# Antibody recognition of a molluscan fatty acid-binding protein

The starting design is an antibody Fv modelled against a brain-like fatty acid-binding protein from Mollusca.

Target sequence: MAGLQQFVGSWQETEKDGFEEMANALGLPADKKQMYQDAHTTISYAVSGDTVTINVGLVGAPGGRQFTFKLGEHYDSADLDGSPMKSLVNVEGDKLVEKHTNQNLHGAEMNIQRWIEGDKMMVKTTCNGLSMMSKYSKID

Starting design: VH: QVQLVQSGAEVKKPGASVKVSCKAFGYLFKYAAIHWVRQAPGQGLEWVGWIFFGYGYARYAQKFQGRVTMTRDTSISTAYMELSRLRSDDTAVYYCARGILNLILYLDSWGQGTMVTVSS VL: DIQMTQSPSSVSASVGDRVTIACQASQYGSVEVNWYQQRPGKAPQLLIYKTSNLHSGVPSRFSGSGSGTDFTLTINSLQPEDFATYYCQQDFWHPLTFGGGTKLEIK

Predicted complex (target, then binder):
């Protein structure tokens, strides 16, 4: 839990790099690719006891999705398009290390690493040997 | 506020197709979704699928895969559901309803419903 | 798919009564539930979203609660206009699924 504290609060995605190449390699349909290219996420982290709560939303949209989990334990989650996922989150050193398996992409496993550089959260997403990068700014 | 107004009742024979329209009046958020939900006479609610209005990306319940197509025309703020190879158990009221992108799946505005009757 | 089991299928009650409707999801975890009211001959209308949040314009006599797989809708001090069918709906993942409905009848 201590290594998670640096992520507590609310974040807004401001940049992504490499998404189009990854989407093309995964064979995402053009309309799905365009939707995900244009969308920017918000994410917030809260910790209570041994439980982590995240709220995931979209910039410019009301509401969001909440997921509650424990580090090191698989939990059920969902992709932006409602597709079922299984997720696992751990802390490794100063990074969040995550595995997400999307049941509708032939069981594709996405590996995500998050870490802090200055006042930014850096996010690296790896799937099938391809990587993309996102940057998030603290909302407050 | 958004209002959803649907096309009128349809009577079809088995094997035919039906296309129901759903016109939106008022503001749609950038990430609005139009869901289609049906209700057979005396029965509960059954989700048919949804379309992301801005981009045309659609997903269907497995039961309807291969028989349903959802489209939209953004220039007239209208979504469509077409169901083909109709059979008698497709007789139902078909509702359109607005949601906001799949991660938030409550349906806060509903059309008035379109009765589709399939009889020989 | 997440199945929603709703009970009772019908209930008779008097004006002023407290009525509780139950909904159970087939999967555990972070499931949230939305509730809809459908008056005879009308489209459903959203009452409660994300388990416990009242939709705009919904009277405070309606409340929702629950966690895990067990969720409830409560109507305190039943009014004549509450005579309707109520549906729960999971909003966790696709496909969207609804409970079988609870018809509330006034004695």

Binder residues are labelled heavy or light and numbered sequentially along each chain. Heavy CDR-H2 lies against the target helix carrying Met35 and reaches target Asp81 in a nearby loop. CDR-H1 and CDR-H3 meet the target loop around Pro62, while light CDR-L3 rests on the strands bearing target Arg65, Asp76 and Pro84. All structures and binding effects described here come from computation rather than measurement.

## The Pro62 loop and the neighboring strands

The first candidate carries heavy Phe29Ile, and predicted affinity falls sharply. The phenylalanine rests on target Pro62, whereas the isoleucine variant cannot be placed reliably. Branching next to the backbone may suit this part of CDR-H1 poorly.

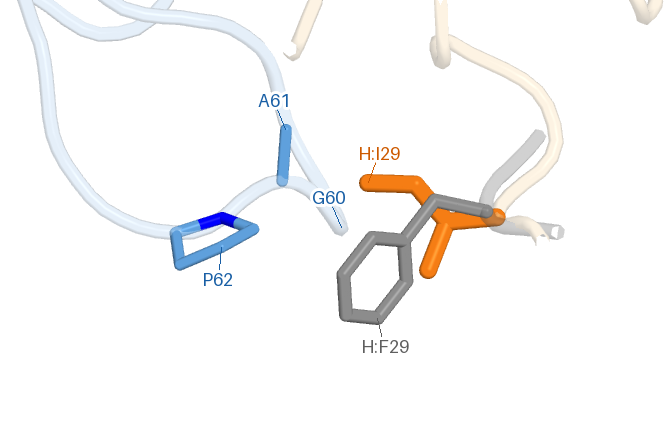
Heavy Phe29Ile beside target Gly60, Ala61 and Pro62, with the old side chain gray, the new one orange and target residues blue. These views use one predicted model apiece and draw its polar contacts as dashes; the discussion ignores those that don't recur across predictions.

Heavy Asn102Leu combined with light Ser30Tyr underperforms the starting design in silico. Originally, heavy Asn102 lies against target Gly82, and light Ser30 grazes target Gln66, Phe67 and Thr68. The candidate has no dependable modelled arrangement, and neither mutation can be blamed alone. Both are dropped.

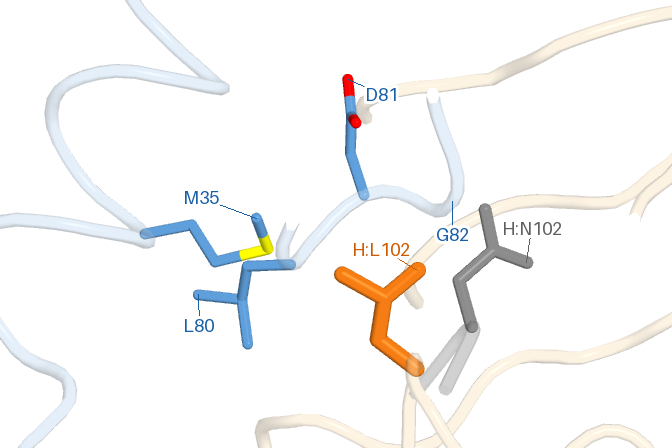
Heavy Asn102Leu with target Met35, Leu80, Asp81 and Gly82.

With light Phe92Leu and light His94Leu together, predicted affinity rises. Light position 92 gives up packing on target Phe67, Asp76 and Ser77, and light position 94 loses its hydrogen bond to the target Asp81 backbone. Their main-chain hydrogen bonds, to target Arg65 and Gly82 respectively, survive.

Meanwhile, heavy Arg59 takes up a hydrogen bond to the Asp81 backbone, and light Asp91 gains a salt bridge and a backbone hydrogen bond with target Arg65. The leucines may let these polar neighbors settle more favorably, although their separate contributions are unknown. This candidate becomes the running best.

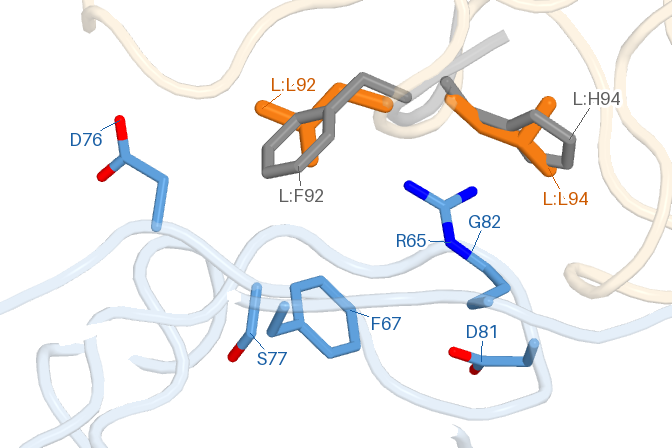
Light Phe92Leu and His94Leu with target Arg65, Phe67, Asp76, Ser77, Asp81 and Gly82.

## The helix face and the Pro62 loop

Heavy Tyr57Ser is computed to be strongly unfavorable. The tyrosine spans helix and loop, packing on target Asp31, Lys32, Met35 and Asp81 and hydrogen bonding to Asp81. The serine variant yields no trustworthy pose. Serine retains a hydroxyl, but probably lacks the reach and surface to bridge these regions.

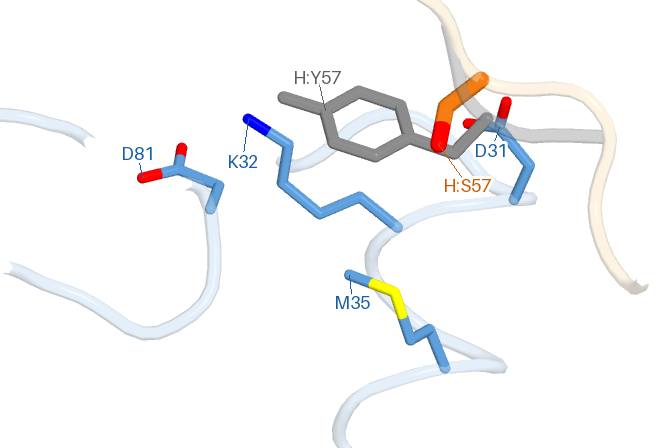
Heavy Tyr57Ser with target Asp31, Lys32, Met35 and Asp81.

Heavy Phe29Gln outperforms the running best in silico and is carried forward. Glutamine packs on target Pro62 as phenylalanine does, while heavy Leu103 loses contact with target Gly57, so the contacts do not explain the gain. Set beside the isoleucine result, it suggests that a ring is unnecessary here and that a side chain unbranched near the backbone fits better.

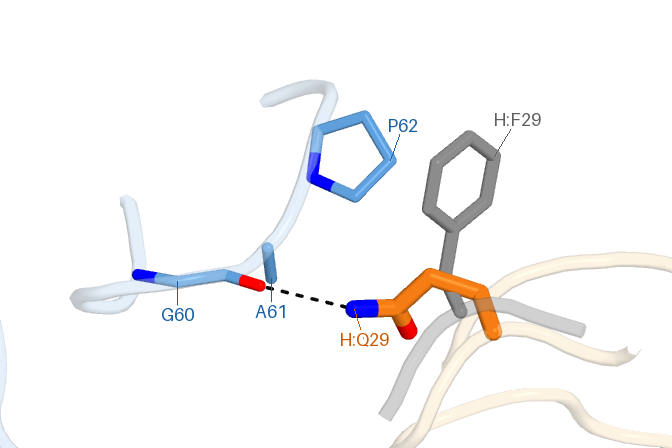
Heavy Phe29Gln beside target Gly60, Ala61 and Pro62.

## The light chain around target Asp76

Predicted affinity increases with light Ser30Asn, which joins the running best. Where serine only brushes the surface, asparagine packs on target Phe67 and hydrogen bonds to the backbones of target Thr68 and Asp76. Its amide seems to have the reach to link the two strands.

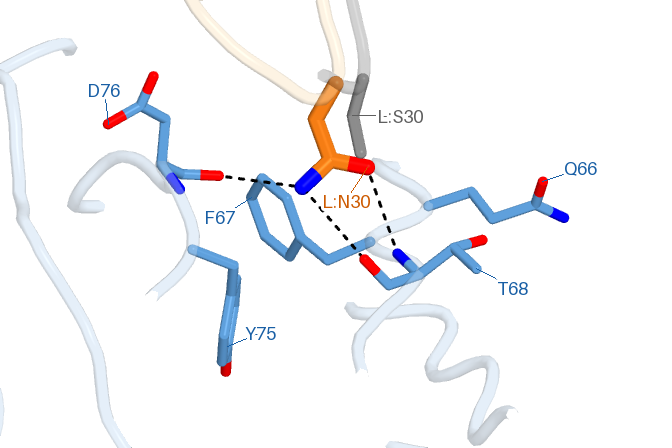
Light Ser30Asn with target Gln66, Phe67, Thr68, Tyr75 and Asp76.

For light Trp93Arg, predicted affinity is much lower, so tryptophan stays. Both side chains lie against target Asp76 and Pro84. Arginine adds a salt bridge to Asp76 and hydrogen bonds to the backbones of target Ser77 and Met85, while heavy Ile104 loses contact with target Gly63. The added polar bonds may fail to repay the cost of stripping water from a charge and removing the broad indole surface.

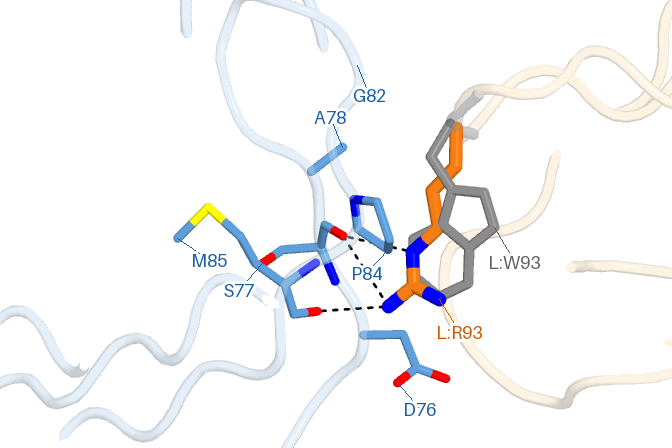
Light Trp93Arg with target Asp76, Ser77, Pro84 and Met85.

## CDR-H3 along the glycine-rich loop

Heavy Ile104Gln leaves predicted affinity about the same and is not retained. Isoleucine touches target Pro62 and Gly63, whereas glutamine finds no lasting partner. This packing therefore appears to contribute little.

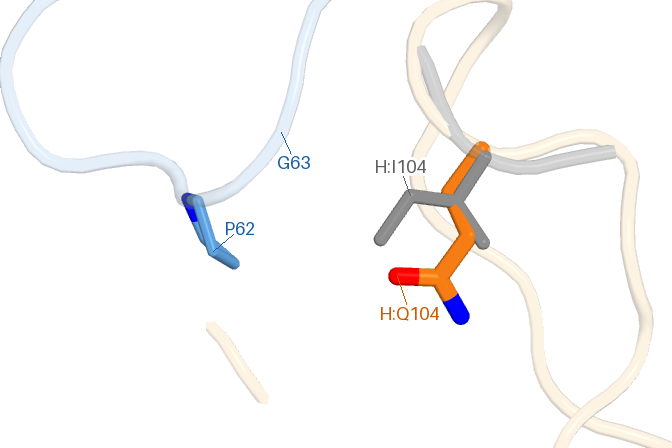
Heavy Ile104Gln near target Pro62 and Gly63.

Predicted affinity decreases with heavy Leu103His. Leucine packs on target Leu58 and Gly64; histidine instead lies along target Pro62, Gly63 and Gly64, hydrogen bonding to that stretch of backbone. Heavy Asn102 gains contacts with target Gly57 and Leu58, but heavy Gln29 and Tyr31 lose packing on the loop, and heavy Arg59 loses its bond to the target Asp81 backbone. The polar ring may pull the interface away from a better fit, and leucine is kept.

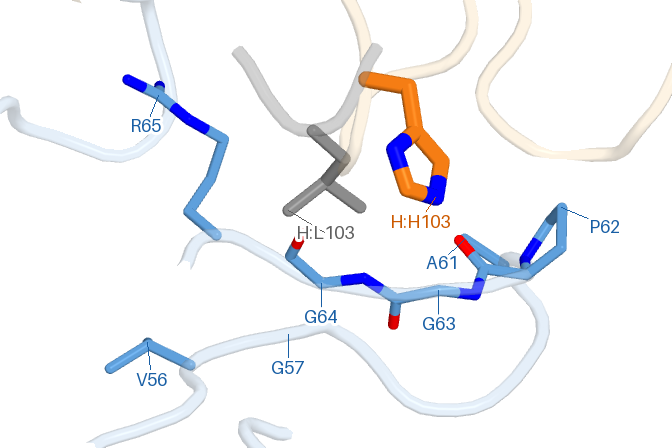
Heavy Leu103His with target Gly57, Pro62, Gly63 and Gly64.

## The Asp81 loop and the light-chain rim

The candidate pairing heavy Trp50Tyr with light Gly29Pro performs much like the running best in silico. Tryptophan's packing on target Asp81 gives way to a hydrogen bond from tyrosine to that residue's backbone. Proline just reaches target Asp76, where glycine has no steady contact. Heavy Asn102 also trades bonds to target Asp79 and Leu80 for contact with Asp81. These exchanges may balance out, and neither mutation is kept.

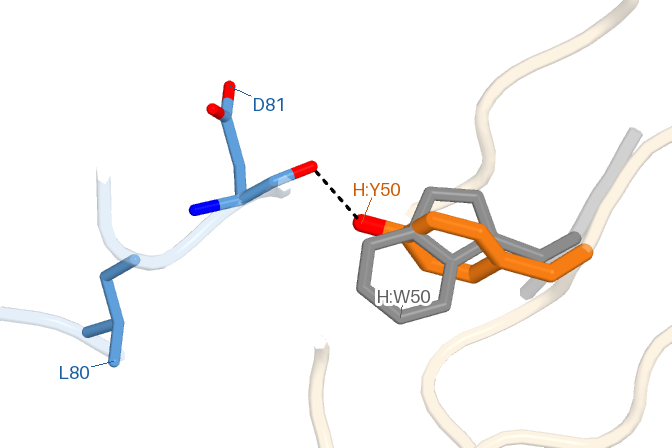
Heavy Trp50Tyr beside target Leu80 and Asp81.

Light Tyr28Arg is computed to be roughly neutral and is set aside. Either side chain only skims target Asp76, and arginine forms no salt bridge. Placing an opposite charge nearby is apparently not enough.

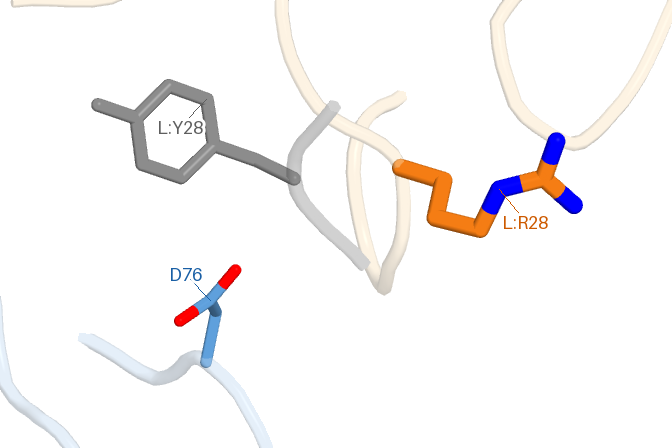
Light Tyr28Arg near target Asp76.

Heavy Asn102Asp underperforms in silico. Asparagine packs on target Leu80 and Gly82, bonds to the target Asp79 backbone, and uses its own backbone to bond with target Arg65 and Leu80. Aspartate abandons this network and lies against target Leu58. Repulsion from target Asp79 and Asp81 is a plausible cause, since the side chain gains a negative charge with little change in size. Asparagine remains.

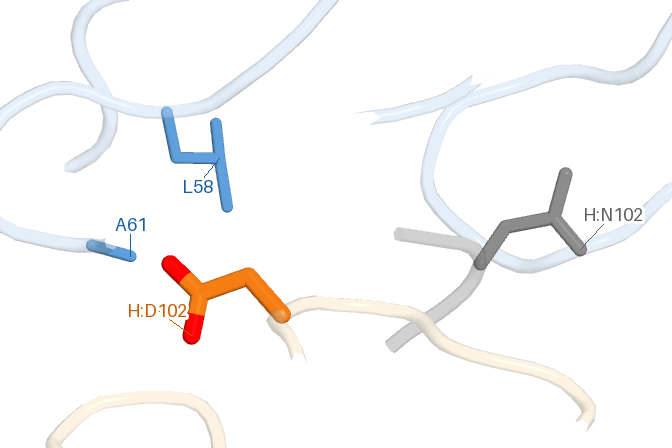
Heavy Asn102Asp with target Leu58 and Ala61, the old binder laid onto the new pose.

With heavy Arg59Asn, predicted affinity is essentially unchanged. Arginine forms a salt bridge with target Asp81 and hydrogen bonds to its backbone and to target Ser83, whereas asparagine scarcely reaches Asp81. Those bonds may offer little net benefit over contact with water. The running best keeps arginine.

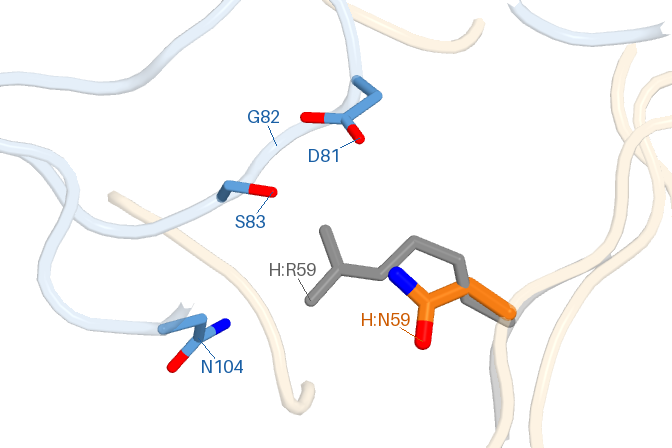
Heavy Arg59Asn with target Asp81, Gly82, Ser83 and Asn104.

## The Met35 and Leu80 patch

Heavy Phe52Ile is computed to be favorable and enters the running best. Both residues pack on target Met35, but with isoleucine present, heavy Leu101 also reaches that methionine. Heavy Tyr31 loses contact with target Ala61, and heavy Asn102 loses its bond to target Asp79. The smaller side chain may allow closer hydrophobic packing around Met35 that outweighs these losses.

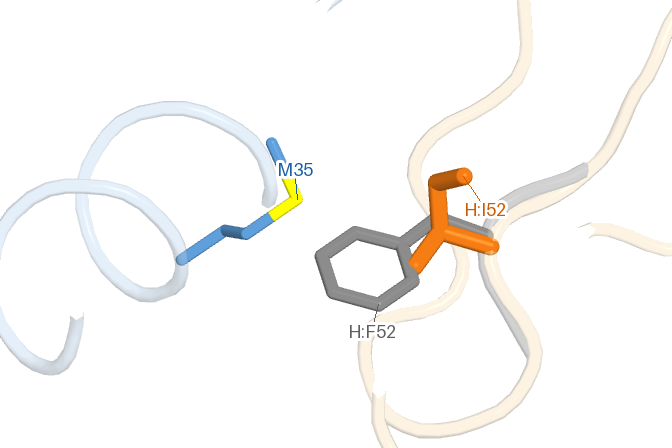
Heavy Phe52Ile against target Met35.

Predicted affinity holds about level with heavy Asn102Ile, which is not adopted. Asparagine's backbone bonds to target Arg65 and Leu80 give way to isoleucine packing on target Met35, Leu80 and Asp81. Heavy Tyr31 gains bonds to the backbones of target Met35 and Ala39, while heavy Ile100, Leu101 and Ile104 lose some packing. The new contacts seem to compensate for the old, so heavy position 102 need not be polar.

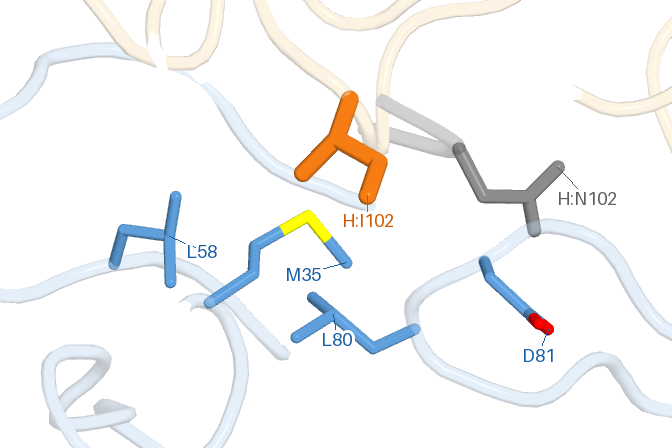
Heavy Asn102Ile with target Met35, Leu58, Leu80 and Asp81, the old binder laid onto the new pose.

## The interface as a whole

The best design of the series carries heavy Phe29Gln and Phe52Ile with light Ser30Asn, Phe92Leu and His94Leu. Its predicted affinity is much higher than that of the start, and its interface is modelled with confidence. In this complex, heavy Gln29 packs on target Ala61 and hydrogen bonds to the target Gly60 backbone.

Final design: VH: QVQLVQSGAEVKKPGASVKVSCKAFGYLQKYAAIHWVRQAPGQGLEWVGWIIFGYGYARYAQKFQGRVTMTRDTSISTAYMELSRLRSDDTAVYYCARGILNLILYLDSWGQGTMVTVSS VL: DIQMTQSPSSVSASVGDRVTIACQASQYGNVEVNWYQQRPGKAPQLLIYKTSNLHSGVPSRFSGSGSGTDFTLTINSLQPEDFATYYCQQDLWLPLTFGGGTKLEIK

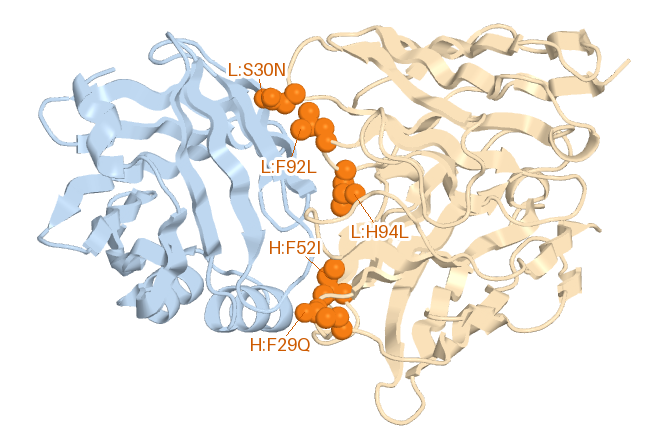
The whole final complex, with the target pale blue, the binder pale orange and side chains that differ from the start as orange spheres.

The predictions favor large aromatic side chains at two anchors: heavy Tyr57, between the target helix and Asp81, and light Trp93, over target Asp76 and Pro84. They favor aliphatic residues at heavy 52 against target Met35, at heavy 103 against target Leu58 and, as a pair, at light 92 and 94. Neutral amides suit heavy 29 and light 30, where target backbone is within reach. Heavy 59, heavy 104 and light 28 tolerate the replacements tried, and heavy 102 accepts asparagine or isoleucine.

The computed results argue against shrinking heavy Tyr57 to serine, and against isoleucine at heavy 29, histidine at heavy 103, a negative charge at heavy 102 or arginine at light 93. On this surface, extra polar bonds are not predicted to make up for the loss of a well-fitted hydrophobic side chain.